# Antibody Fv design against YuzB

The target is UPF0349 protein YuzB from Bacillales.

Target sequence: MNPMIEFCVSNLAHGSQEARAILEKDPNLDVLEYGCLSYCGTCMESLFALVNGEVVMGETPAELVENIYTFIEENPMF

Starting Fv, numbered sequentially along each chain: VH: QVQLVQSGAEVKKPGSSVKVSCKASGGTFNSLITSWVRQAPGQGLEWMGSINPRYGTTNYAQKFQGRVTITADESTSTAYMELSSLRSEDTAVYYCARQYFPFLAHWGQGTLVTVSS VL: DIQMTQSPSSVSASVGDRVTITCRASQGDDYSLNWYQQKPGKAPKLLIYAAKFLKSGVPSRFSGSGSGTDFTLTISSLQPEDFATYYCQQYDNTFTFGQGTKVEIK

All structures are computed rather than measured, and each outcome comes from comparing predicted interfaces.

## Variant 1

VH Leu32Lys, VH Phe101Ala and VL Phe53Leu together leave predicted stability about the same. In CDR-H1, VH Lys32 trades packing against target Ile72 for a salt bridge to Glu73. In CDR-H3, VH Ala101 loses target Pro27 but reaches Ile22, and its backbone hydrogen-bonds to Tyr69. In CDR-L2, VL Leu53 keeps target Ala62 but loses Glu18 and Ile22. Gains and losses may cancel, and the starting design remains the template for further replacements.

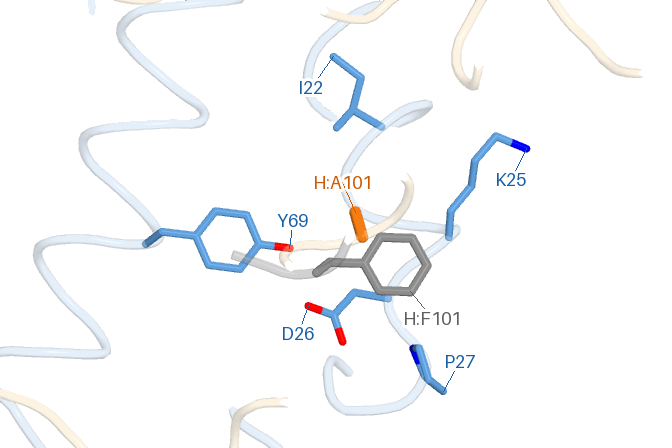
VH Phe101Ala near target Ile22, Lys25, Asp26, Pro27 and Tyr69, with the old side chain gray, the new one orange and target residues blue. Only one of the repeated predictions is pictured each time, with dashes for its possible hydrogen bonds; the discussion ignores those that don't recur across predictions.

## Variant 2

Combining VH Thr28Pro, VH Tyr100Leu and VL Leu54Met is predicted to destabilize the complex greatly. The variant cannot be placed reliably, so only the old contacts offer clues. VH Thr28 hydrogen-bonds to the backbone of target Glu73, and proline has no amide hydrogen to donate. VH Tyr100 lies against target Tyr69 and hydrogen-bonds to Glu73, using a ring and hydroxyl that leucine lacks. Either loss could matter, whereas VL Leu54 only grazes the target. The template is unchanged.

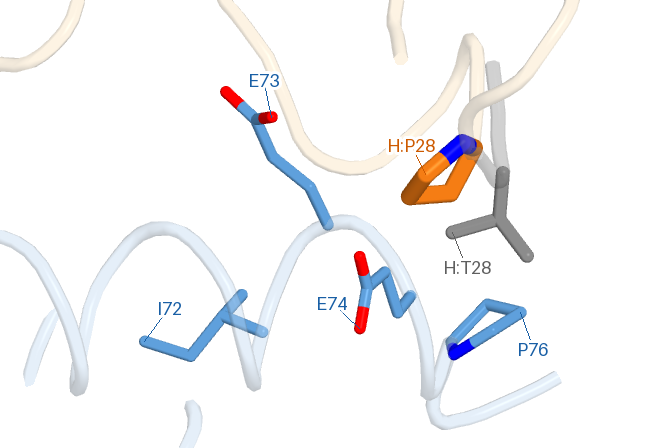
VH Thr28Pro beside target Ile72, Glu73, Glu74 and Pro76.

## Variant 3

VH Thr28Ser, VH Ser31Asn and VH Tyr100Phe are computed to be favorable as a set. VH Ser28 keeps the backbone hydrogen bond to target Glu73. Where VH Ser31 only rested against target Ile72, the longer asparagine hydrogen-bonds to the backbone of Ile72 and Asn75 and also touches Phe78. Its amide plausibly suits the exposed backbone where this helix ends.

VH Phe100 gives up its hydrogen bond to target Glu73 but packs against both Tyr69 and Glu73, while VH His106 gains a hydrogen bond to that glutamate. All three replacements enter the template.

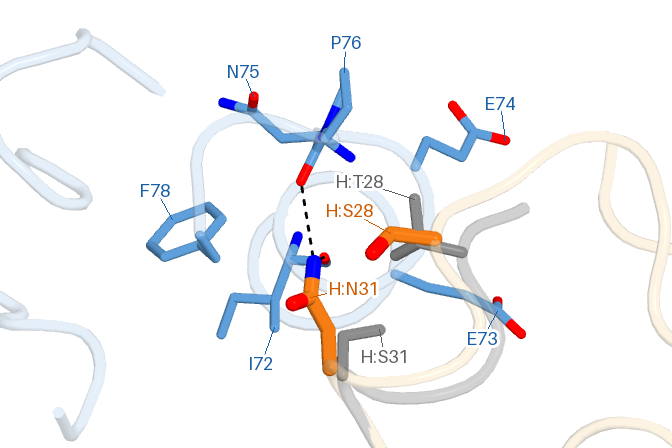
VH Thr28Ser and Ser31Asn near target Ile72, Glu73, Asn75, Pro76 and Phe78.

## Variant 4

With VH Arg54Ser, VH Tyr55Thr and VL Lys52Tyr, the complex is predicted to be less stable. In CDR-H2, VH Arg54 only brushes the target, but VH Tyr55 hydrogen-bonds to the backbone of target Met1. VL Lys52 forms a salt bridge with target Glu18. None of the new residues holds a lasting contact, probably because serine and threonine are too short and tyrosine lacks the charge. The variant is dropped.

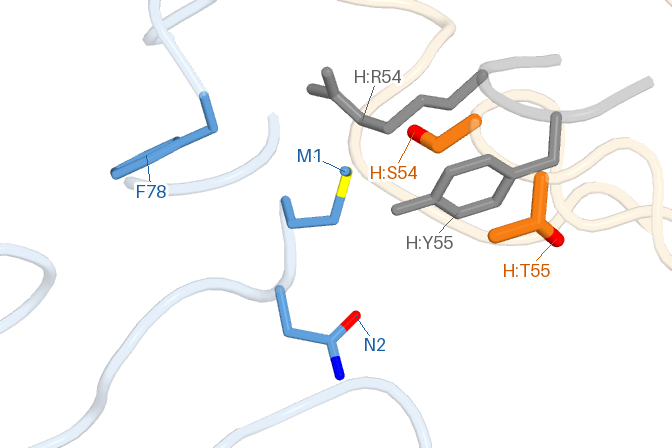
VH Arg54Ser and Tyr55Thr near target Met1, Asn2 and Phe78.

## Variant 5

VH Tyr55Lys, VH Thr57Glu and VH Pro102Phe are predicted to stabilize the complex. VH Lys55 hydrogen-bonds to target Asn28 in place of Met1, and VH Phe102 reaches target Ile22, which the proline did not. VH position 57 stays off the interface.

Elsewhere, VL Lys55 gains a salt bridge to target Glu66, while VL Asp29 loses one to Lys25. The added hydrophobic cover on target Ile22 may help, although VL Tyr31 leaves that residue and no replacement is tested alone. This variant becomes the template.

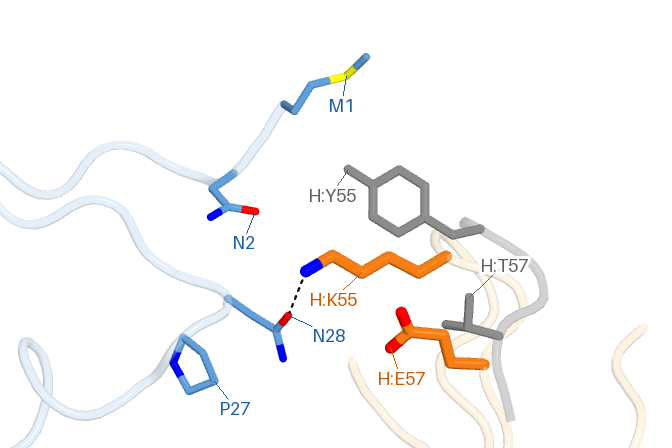
VH Tyr55Lys and Thr57Glu near target Met1, Asn2, Pro27 and Asn28.

## Variant 6

The set VH Gly26Lys, VH Phe101Ile and VL Tyr49Arg is computed to be strongly unfavorable. No trustworthy binding mode emerges. In the template, the framework residue VL Tyr49 packs against target Ala62 and Val65 and hydrogen-bonds to the Ala62 backbone, and a charged arginine may suit this nonpolar patch poorly. Branched isoleucine may also fit badly where VH Phe101 lies along target Lys25, Asp26 and Pro27. VH Gly26 makes only marginal contact with target Glu74. None of the three is kept.

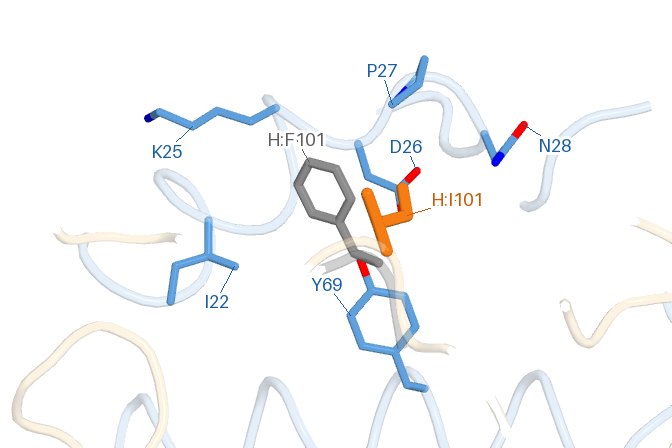
VH Phe101Ile, laid onto the template's pose, near target Ile22, Lys25, Asp26, Pro27 and Tyr69.

## Variant 7

Pairing VH Phe103Trp with VL Ser32Gly is computed to be favorable. VH Phe103 has no steady contact, whereas the larger tryptophan spans target Ile22, Val65 and Tyr69, a hydrophobic surface shared by two helices. VH Phe101 shifts from target Pro27 toward Ile22, which VH Phe102 releases, and the backbone of VL Asp30 hydrogen-bonds to target Lys25.

The tryptophan is the likelier source of the gain, since VL position 32 has no steady contact before or after, but an indirect effect of glycine is possible. Both are carried forward.

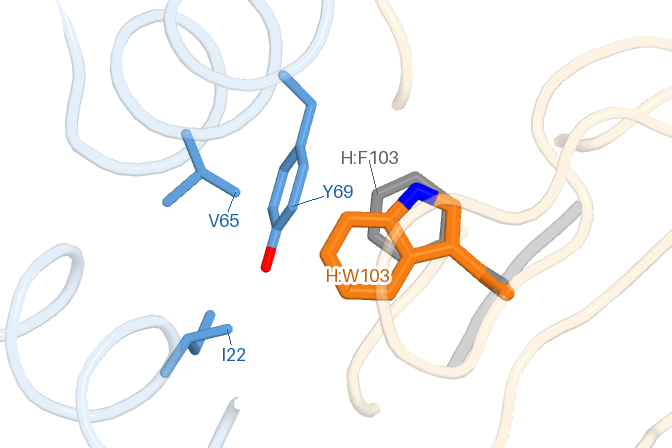
VH Phe103Trp with target Ile22, Val65 and Tyr69.

## Variant 8

VH Asn52Leu with VL Asn93Gly is computed to be roughly neutral. VH Leu52 packs against target Asn28, which the asparagine only skimmed, and VL position 93 in CDR-L3 remains out of contact. VH Arg54 gains a hydrogen bond to target Asn2, while VH Asn31 stops packing against Ile72. Extra nonpolar contact with a polar loop residue appears to offer little, and the template stays.

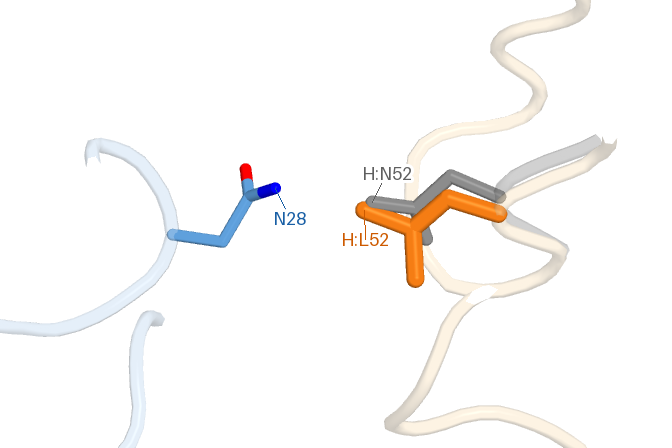
VH Asn52Leu beside target Asn28.

## Variant 9

VH Phe101Met and VL Tyr31Phe are predicted to destabilize the complex substantially. The contacts do not readily explain this. VH Met101 touches the same target residues as the phenylalanine, and VL Phe31 in CDR-L1 adds target Ala21 and Ile22 to Lys25. VL Asp30 loses its hydrogen bond to target Lys25 and VL Tyr49 loses Val65, but VL Asp29 regains its salt bridge. Touching more residues need not mean a better fit, and the pair is discarded.

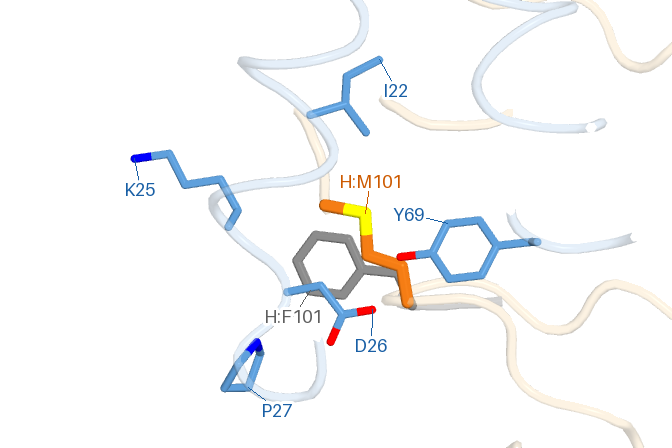
VH Phe101Met near target Ile22, Lys25, Asp26, Pro27 and Tyr69.

## Variant 10

A large destabilization is predicted for VL Lys52Phe with VL Phe53His. VL Phe52 cannot replace the salt bridge to target Glu18. The smaller, more polar VL His53 keeps target Ala62 but loses Glu18 and Ile22. Variant 1 tolerates that same packing loss, so the missing charge, or the two losses together, may be responsible. The template keeps both original residues.

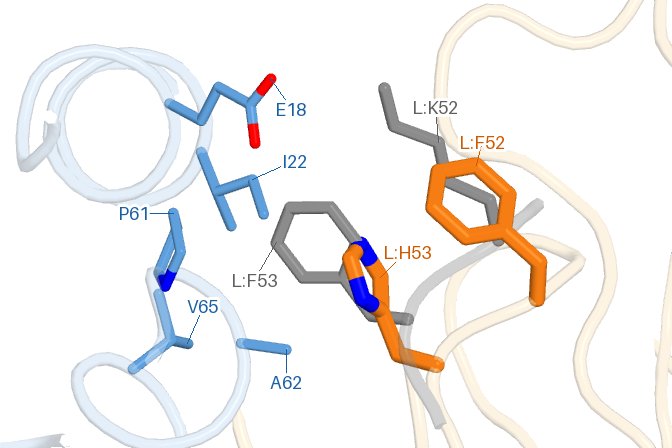
VL Lys52Phe and Phe53His near target Glu18, Ile22, Ala62 and Val65.

## Variant 11

VH Leu32Pro together with VH Arg98Lys is computed to be unfavorable. VH Pro32 loses the leucine's packing against target Ile72 and Glu73, and neighboring VH Asn31 loses both hydrogen bonds to the target backbone, suggesting that proline reshapes the loop. VH Lys98 keeps the positive charge but hardly reaches target Glu73, so the salt bridge may need arginine's length and broad guanidinium group. Neither replacement is retained.

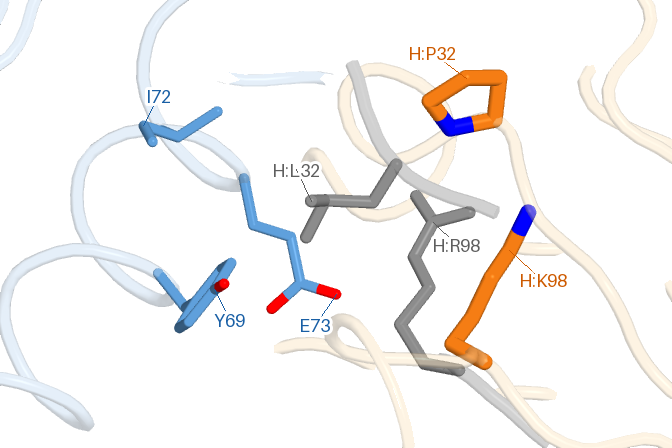
VH Leu32Pro and Arg98Lys near target Tyr69, Ile72 and Glu73.

## Variant 12

VH Ser28Val, VH Leu32Lys and VL Lys55Asn are predicted to destabilize the complex severely. The variant's position on the target is too uncertain to read contacts from. Neutral asparagine cannot reproduce the salt bridge from VL Lys55 to target Glu66, and valine puts a nonpolar group where VH Ser28 meets the backbone of target Glu73. VH Leu32Lys is tolerated in variant 1, so the other two replacements or the changed context are more suspect. The template stands.

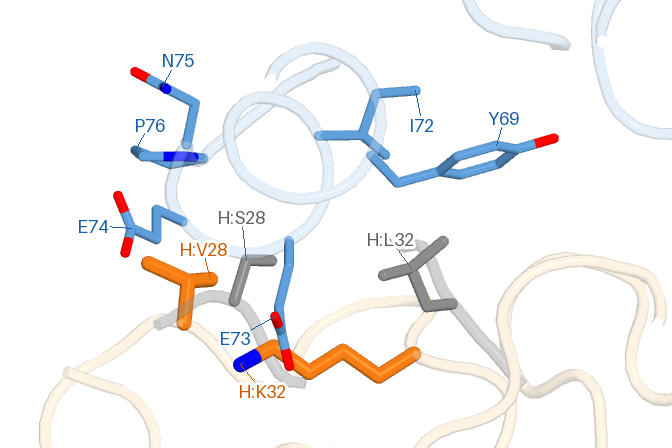
VH Leu32Lys and Ser28Val, laid onto the template's pose, near target Tyr69, Ile72, Glu73 and Pro76.

## Variant 13

The combination of VH Asn31Ser, VH Phe101Leu and VL Phe53Leu is computed to be highly unfavorable. VH Ser31 still hydrogen-bonds to the backbone of target Ile72 but no longer to Asn75. VH Leu101 and VH Trp103 both lose target Tyr69, and VL Leu53 retains only Ile22. Since VL Phe53Leu also appears in the neutral variant 1, the cost may come from weakening several sites at once. The set is not adopted.

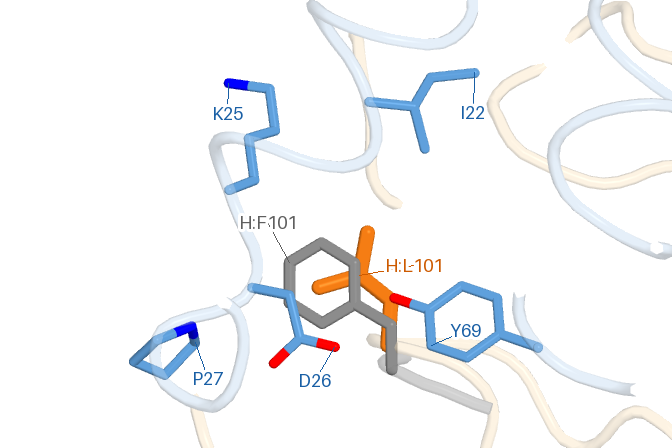
VH Phe101Leu near target Ile22, Lys25, Asp26, Pro27 and Tyr69.

## Variant 14

Predicted stability is essentially unchanged by VH Ser28Gly and VH Phe101Ser. VH Gly28 preserves the backbone hydrogen bond to target Glu73, which needs no side chain. VH Ser101 touches only target Asp26, but VH Leu32 picks up Tyr69 and VH Phe102 picks up Lys25, perhaps compensating. As in variant 1, the ring at VH position 101 seems dispensable when a small residue takes its place. The template is retained.

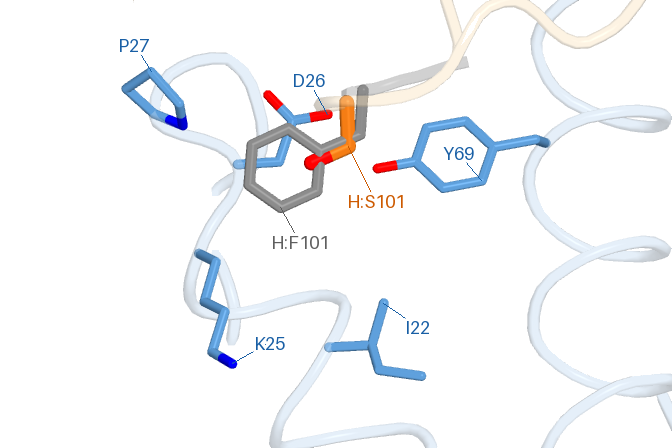
VH Phe101Ser near target Ile22, Lys25, Asp26, Pro27 and Tyr69.

## Variant 15

VH Thr58Ile, VL Phe53Thr and VL Thr94Ser are predicted to destabilize the complex. Only VL position 53 contacts the target, and threonine there keeps Ala62 while losing Glu18 and Ile22. VL Lys52 and VL Lys55 also lose their salt bridges to target Glu18 and Glu66, so the phenylalanine may help position CDR-L2. The variant is set aside.

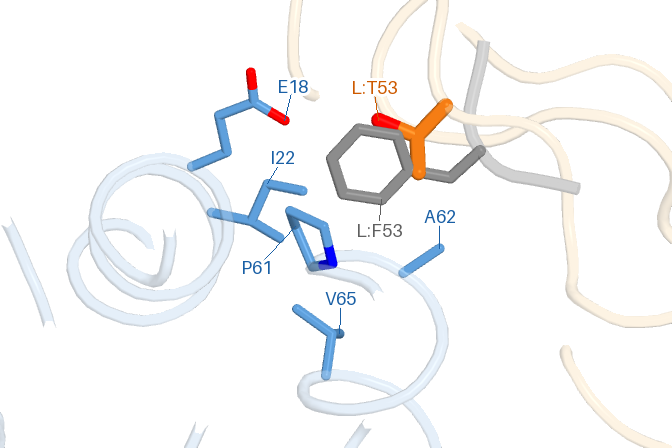
VL Phe53Thr near target Glu18, Ile22, Ala62 and Val65.

## Final design and target preferences

Variant 7 is the best design, with a confidently modelled interface and a predicted stability far above the start. It carries VH Thr28Ser, Ser31Asn, Tyr55Lys, Thr57Glu, Tyr100Phe, Pro102Phe and Phe103Trp, plus VL Ser32Gly.

Final sequence: VH: QVQLVQSGAEVKKPGSSVKVSCKASGGSFNNLITSWVRQAPGQGLEWMGSINPRKGETNYAQKFQGRVTITADESTSTAYMELSSLRSEDTAVYYCARQFFFWLAHWGQGTLVTVSS VL: DIQMTQSPSSVSASVGDRVTITCRASQGDDYGLNWYQQKPGKAPKLLIYAAKFLKSGVPSRFSGSGSGTDFTLTISSLQPEDFATYYCQQYDNTFTFGQGTKVEIK

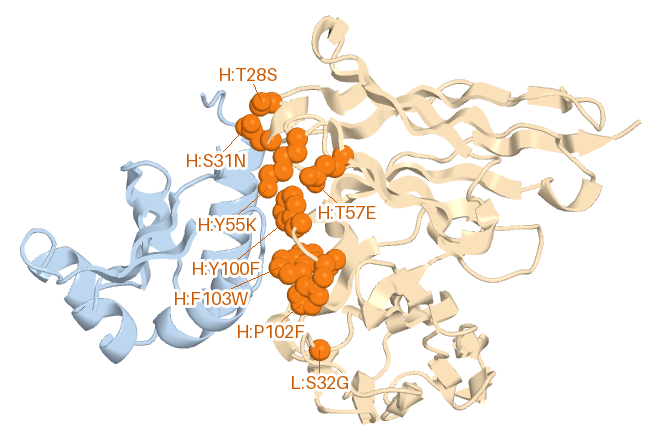
The final complex, with the target pale blue, the Fv pale orange and side chains that differ from the start shown as orange spheres.

The predictions favor aromatic cover on the target's hydrophobic patch of Ile22, Ala62, Val65 and Tyr69, supplied by VH Phe100, VH Trp103, VL Tyr49 and VL Phe53. Around it, they favor positive partners for the target's glutamates: VH Arg98 for Glu73, VL Lys52 for Glu18 and VL Lys55 for Glu66. At target Ile72 to Asn75, they favor backbone hydrogen bonds from a small residue at VH 28 and asparagine at VH 31, with VH Leu32 packing alongside.

Because replacements come in groups, the warnings are inferences. The predictions disfavor proline in CDR-H1, loss of the CDR-L2 lysines and polar residues at VL 49 or 53. At VH 101 they favor keeping phenylalanine and tolerate alanine or serine, while isoleucine, leucine and methionine appear only in strongly unfavorable variants.